This site on 4-oxalocrotonate tautomerase poses a problem of mixed chemistry. Its helices display alanines and leucines among charged side chains, many of them acidic, and the neighbouring loops offer exposed backbone. A binder has to cover the nonpolar surface while finding partners for the polar groups it buries.

Target sequence: MPIIQVKFATPAPVAPAPKAIAETVVRLTAEILRKRPDLTAVTIDEVPATHWFVAGPSLAEQGKASFFLDIKIVDGTNTKDEKAAYVAAIFAAMADLLGDLHPESYVYVHDVRAEAYGFGGRTQEHRYIAGRLSQAA

Starting binder, a nanobody: QVQLQESGGGLVQAGGSLRLSCAGSGRSLSEFMVAWFRQAPGKEREFVSSILRVGDITVYRDSVKGRFTIARDNAANAVYLQMNSLKPEDTAVYYCAARSSNSLKYYWGQGTQVTVSS

Numbering runs sequentially along each chain rather than following an antibody scheme. All structures and effects here are a structural model's predictions, plausible but untested by experiment.

At the start, the nanobody's Met33 (CDR1), Leu52, Arg53 and Val54 (CDR2) and Arg99 (CDR3) gather around the target's Asp96. Its framework residues Asp62 and Lys65 form salt bridges with the target's Lys19 and Glu23. All replacements are in the binder, and each variant is compared with the baseline, the best design so far.

Do V54E and T58Y, both in CDR2, damage the interface?

Result: Yes, binding likely suffers greatly, and the model cannot place the variant reliably. In the baseline, Val54 rests against the target's Ala92 and Ala93 and makes a backbone hydrogen bond to Asp96, while Thr58 only grazes Arg27. Glutamate would bring negative charge to a nonpolar patch beside an aspartate, a plausible clash, although the bulky tyrosine may contribute. Neither replacement is kept.

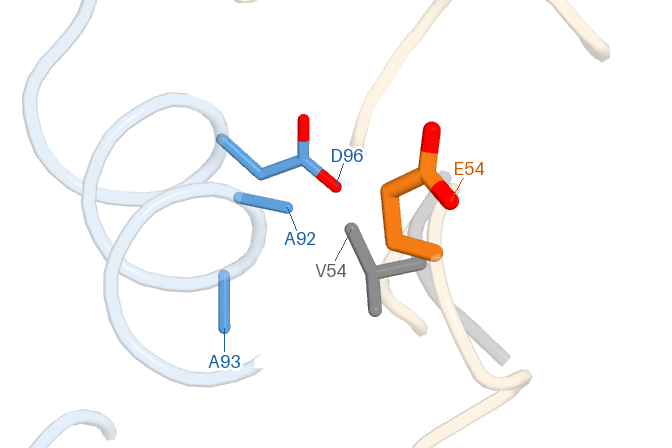
V54E beside the target's Ala92, Ala93 and Asp96, with the old side chain gray, the new one orange and target residues blue. These views use one predicted model apiece and draw its polar contacts as dashes; the text goes by what most predictions agree on, which may be fewer bonds.

Do G55L in CDR2 and L104R in CDR3 reduce affinity for the target?

Result: No, they raise the predicted affinity. Gly55 hardly reached the target's Arg27, whereas leucine lies against Leu28 and Glu31. Leu104 touched the target's Pro11, Ala12, Gly99 and Asp100. Arginine gives up Ala12 but adds hydrogen bonds to the backbone of Gly63 and Gly99 and a salt bridge with Asp100. Elsewhere, the binder's Asp62 is no longer close to the like-charged Glu23, and its Arg99 loses touch with Leu98. Either replacement could explain the gain, and both enter the baseline.

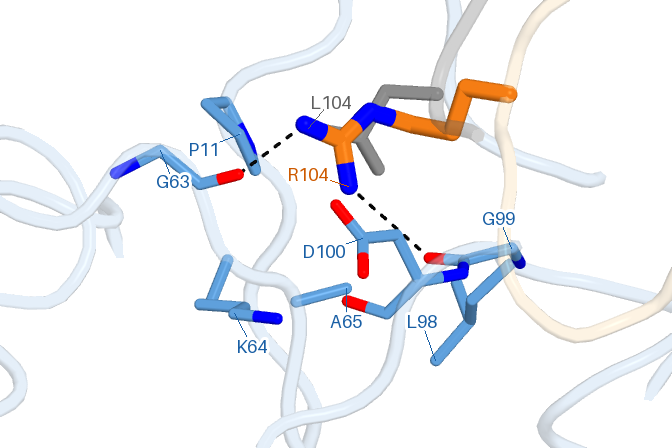
L104R among target residues including Pro11, Gly63, Gly99 and Asp100.

What happens to binding with F32Y in CDR1 and N102D in CDR3?

Result: It likely stays put. Neither phenylalanine nor tyrosine at position 32 holds a lasting contact, and position 102 only brushes the target's Asp100 before and after. So marginal a contact may explain why the extra negative charge is tolerated. The baseline is unchanged.

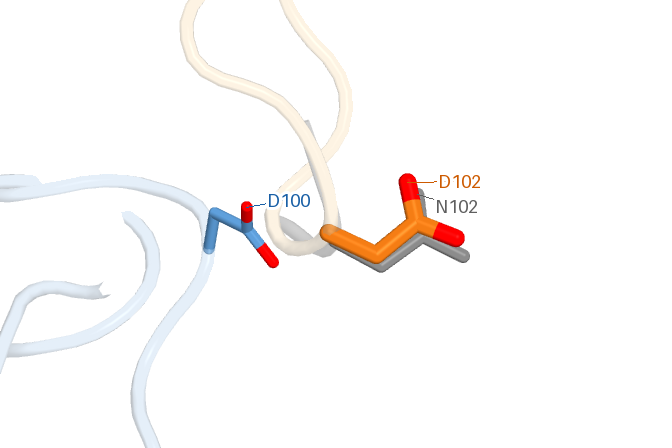
N102D near the target's Asp100.

What do N102D and K105R, both in CDR3, mean for target engagement?

Result: Probably little change in engagement. Asp102 again just skims the target's Asp100. Position 105 keeps its positive charge and makes no persistent contact as either lysine or arginine. The pair is set aside.

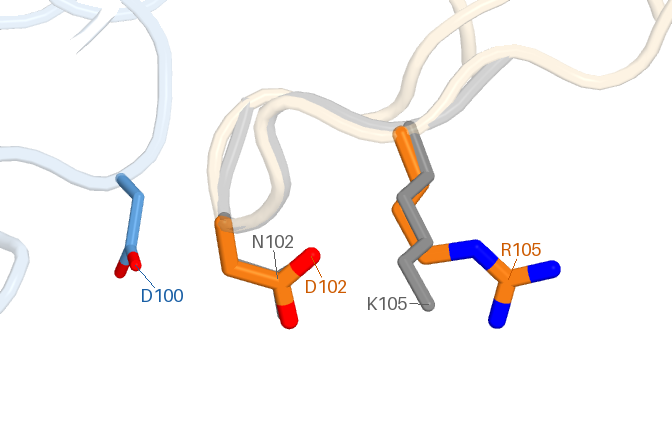
N102D and K105R, shown with the target's Asp100.

Are M33K in CDR1 and S101K in CDR3 bad news for binding?

Result: Yes, predicted binding suffers badly. Lys33 keeps methionine's contact with the target's Asp96 and even adds a hydrogen bond to its backbone. However, Ser101 sat against Ala95 and shared a backbone-to-backbone hydrogen bond with Asp100, and Lys101 holds on to neither. Lysine may be too long for that spot, though a cost at position 33 cannot be excluded. Both are dropped.

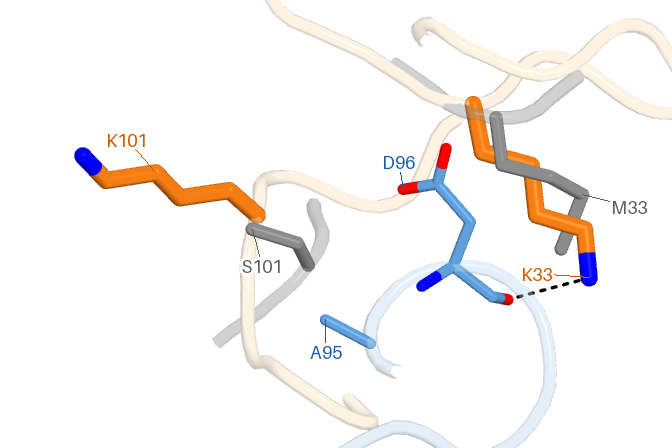
S101K and M33K near the target's Ala95 and Asp96.

What is the effect of I57K in CDR2 and S101R in CDR3?

Result: Negative, and strongly so in the prediction, which yields no trustworthy complex. Ile57 had covered the target's Thr24, Arg27 and Leu28, so lysine would put positive charge beside an arginine and a leucine. Arginine at 101 would again put a long side chain where serine met Ala95. Either could be responsible, and the baseline stands.

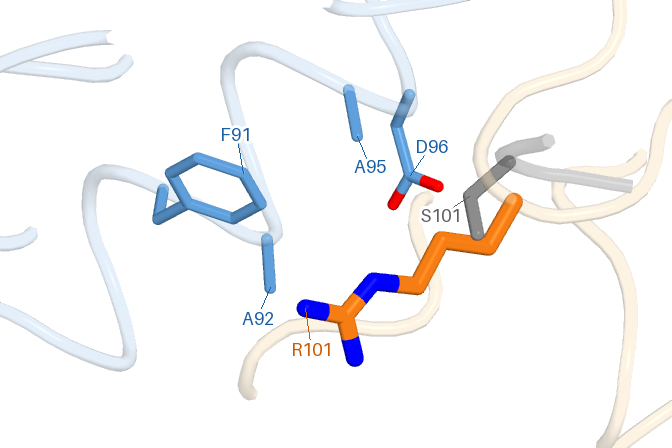
S101R with the target's Phe91, Ala92, Ala95 and Asp96.

Do L55G in CDR2 and R104N in CDR3 harm the interface?

Result: Yes, binding likely suffers. Gly55 makes a backbone hydrogen bond to the target's Arg27 but gives up leucine's contacts with Leu28 and Glu31. Asn104 hydrogen-bonds to the backbone of Gly63 and Asp100, yet lacks arginine's salt bridge and its contacts with Pro11 and Gly99. The binder's Arg99 gains a bond to the Ala95 backbone, while Ser101 loses its bond to Asp100. The new hydrogen bonds apparently cannot make up for the losses, so Leu55 and Arg104 remain.

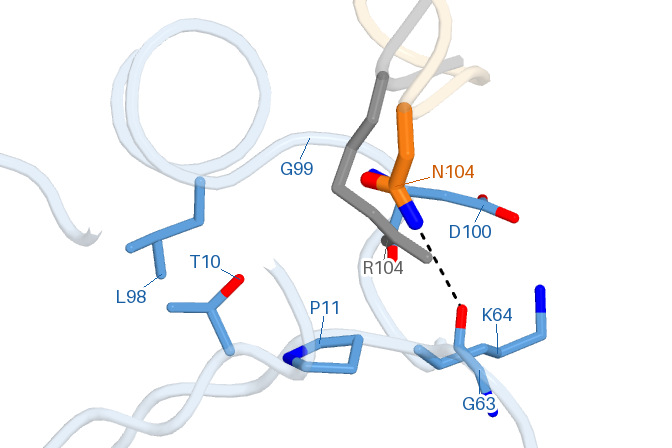
R104N among target residues including Pro11, Gly63, Gly99 and Asp100.

Do V54M in CDR2 and R99S in CDR3 lower affinity?

Result: Yes, predicted affinity falls sharply, and no dependable binding arrangement emerges. Methionine is nonpolar, but may be too long for valine's place against the target's Ala92 and Ala93. Serine probably cannot reach the Asp96 backbone, to which Arg99 was hydrogen-bonded. The two effects cannot be separated, and neither replacement goes forward.

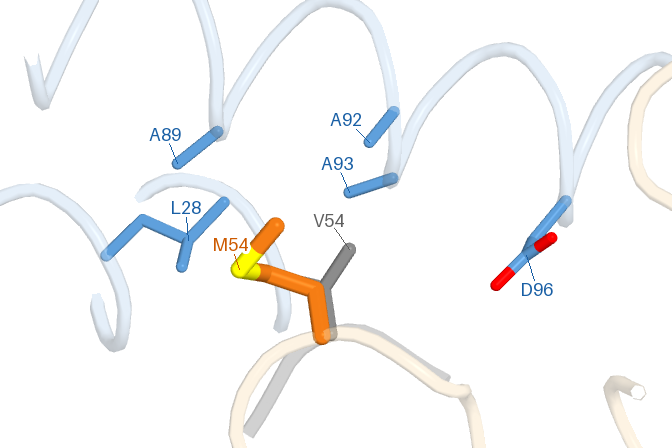
V54M with the target's Leu28, Ala89, Ala92, Ala93 and Asp96.

What happens to binding with I57L in CDR2 and S101G in CDR3?

Result: It likely holds about level. Leu57 retains the target's Arg27 and Leu28, losing only Thr24. Gly101 makes just glancing contact with Ala95 and Asp96 and lacks the backbone bond to Asp100. That bond therefore seems dispensable, which suggests that the trouble with lysine or arginine here would be bulk or charge. The baseline keeps Ile57 and Ser101.

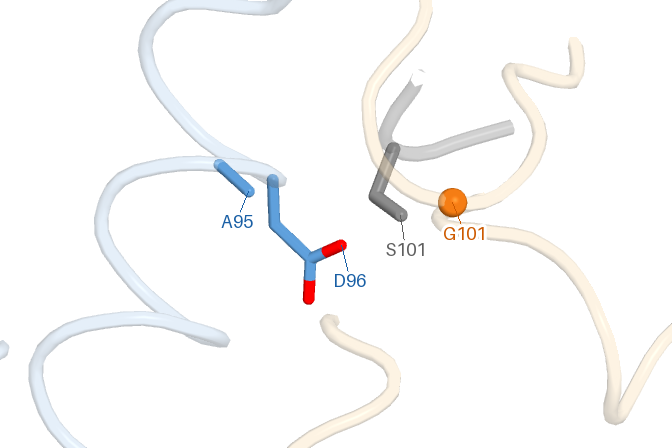
S101G next to the target's Ala95 and Asp96.

What is the consequence of L52G in CDR2 and S101T in CDR3 for engagement?

Result: Probably much weaker engagement, with the binder's placement left uncertain. Glycine removes the side chain that lay against the target's Asp96 and Leu97, and may loosen CDR2. Threonine adds a methyl group where serine was already close to Ala95. The missing leucine is a natural suspect, but neither replacement is tested alone, and both are discarded.

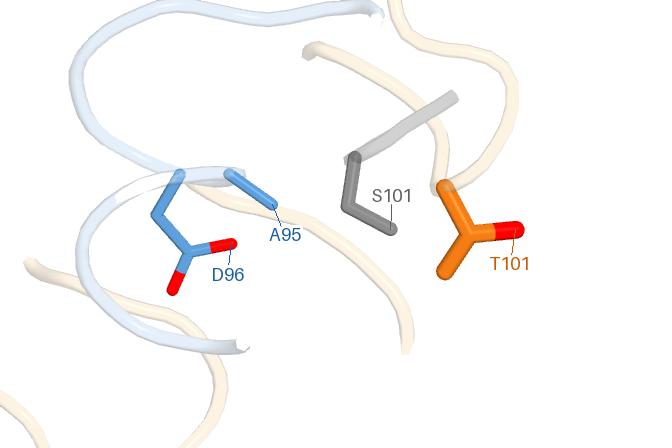
S101T near the target's Ala95 and Asp96, with the variant overlaid on the earlier design's pose.

Are M33V in CDR1, plus N102D and K105R in CDR3, bad news for binding?

Result: No, good news: predicted binding rises. Valine touches the target's Asp96 as methionine did, Asp102 stays marginal, and Arg105 has no stable partner. The binder's Arg104 gains contact with Leu98 but loses its salt bridge to Asp100. Since N102D and K105R were neutral together earlier, M33V is the likely source of the gain. A shorter, more rigid side chain may fit better, though the contacts do not show why. All three join the baseline.

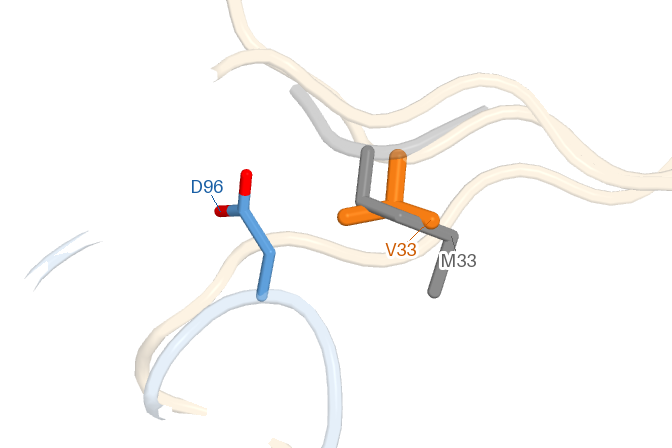
M33V beside the target's Asp96.

How do D56N in CDR2 and S100R in CDR3 affect binding?

Result: Positive, according to the model. Neither binder position makes a sustained contact before or after, so contacts do not explain the gain. Both replacements make the binder more positive, which might suit an acidic site, or they may influence loop shape. Both are carried forward.

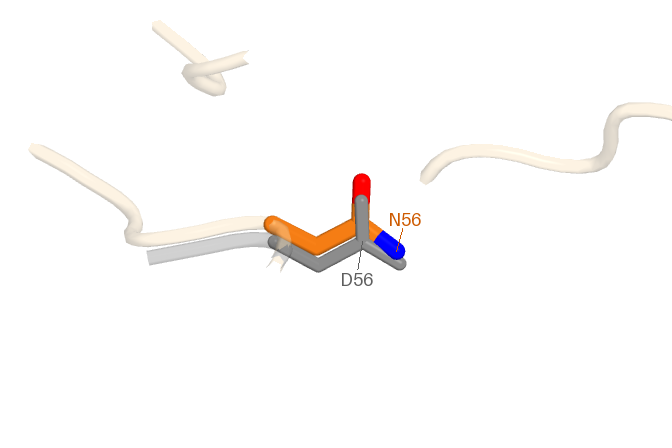
D56N, with no target residue close enough to be drawn.

Do V33S in CDR1, R53K in CDR2 and R104K in CDR3 damage the interface?

Result: Yes, binding likely suffers severely, and the model settles on no credible complex. Val33 touched the target's Asp96, and Arg53 held it through close contact, a salt bridge and a backbone hydrogen bond. Arg104 lay against Pro11, Leu98 and Gly99 and bonded to the backbone of Gly63, Gly99 and Asp100. Lysine preserves charge but lacks arginine's flat group of hydrogen-bond donors, while serine sacrifices nonpolar surface. Any of the three may matter, and none is kept.

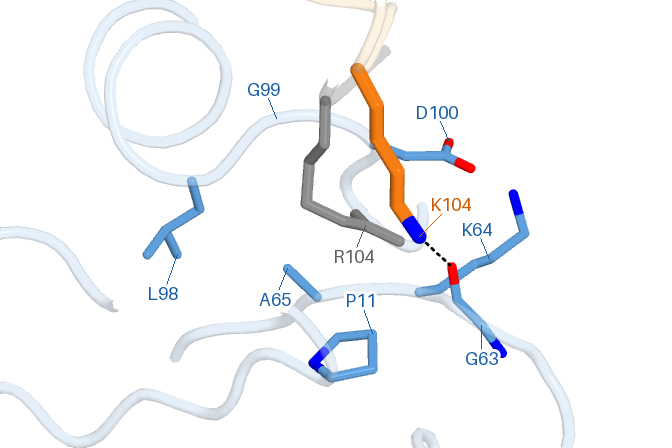
R104K among target residues including Pro11, Gly63, Leu98, Gly99 and Asp100.

Do R53K in CDR2 and R104A in CDR3 reduce affinity?

Result: Yes, they greatly reduce the predicted affinity. Lys53 keeps the backbone hydrogen bond to the target's Asp96 but loses the salt bridge and close packing. Ala104 scarcely reaches Asp100 and abandons arginine's other loop contacts. A new contact between the binder's Ser101 and Asp96 evidently does not compensate. The baseline retains both arginines.

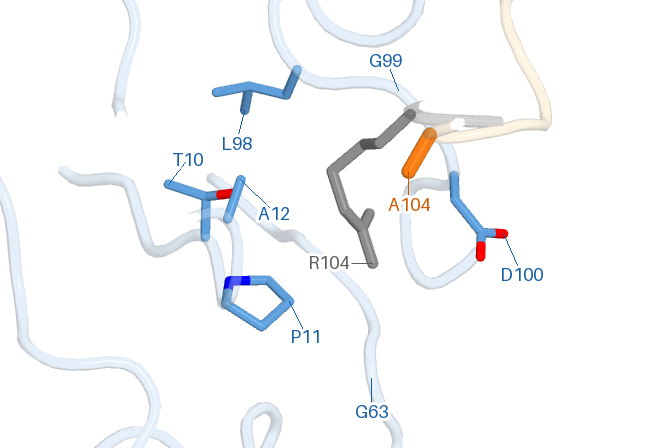
R104A among target residues including Pro11, Gly63, Gly99 and Asp100.

What happens to binding with R53M in CDR2 and S103N in CDR3?

Result: It likely drops steeply, and the binder's position becomes unreliable. Methionine has length but no charge, so it cannot replace Arg53's salt bridge to the target's Asp96. Ser103 only lightly touched Gly99 and Asp100, which makes R53M the likelier cause, although this is not isolated. Neither is adopted.

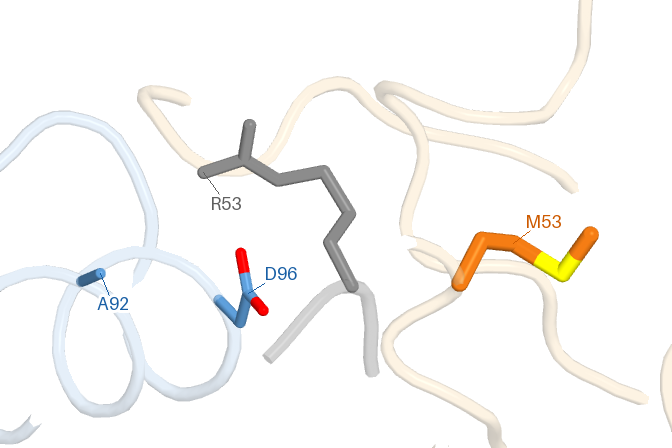
R53M near the target's Ala92 and Asp96, with the variant overlaid on the earlier design's pose.

The best design overall carries M33V, G55L, D56N, S100R, N102D, L104R and K105R. It is predicted to bind far better than the starting nanobody, and its interface is modelled with confidence.

Final sequence: QVQLQESGGGLVQAGGSLRLSCAGSGRSLSEFVVAWFRQAPGKEREFVSSILRVLNITVYRDSVKGRFTIARDNAANAVYLQMNSLKPEDTAVYYCAARRSDSRRYYWGQGTQVTVSS

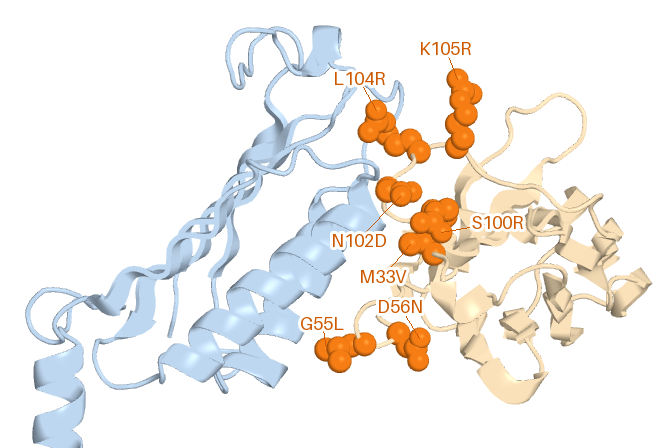
The whole final complex, with the target pale blue, the binder pale orange and side chains that differ from the start as orange spheres.

The predictions favor a binder centred on the target's Asp96, with Arg53 supplying the salt bridge, Arg99 bonding to the backbone, and Val33 and Leu52 close against it. Along the helices they favor nonpolar side chains: compact Val54 at Ala92 and Ala93, Leu55 at Leu28, and isoleucine or leucine at 57. Arg104 suits the target's loops, where it finds both packing and backbone partners, and position 101 appears to need serine or glycine. The framework's Asp62 and Lys65 pair with Lys19 and Glu23 at the edge, while positions 32, 102 and 105 tolerate the similar side chains tried.

Although the losses all come from combined replacements, the predictions argue against larger side chains at 54 or 101, charge at 54 or 57, removing Leu52's side chain, and exchanging the arginines at 53, 99 or 104, even for lysine where that was tried.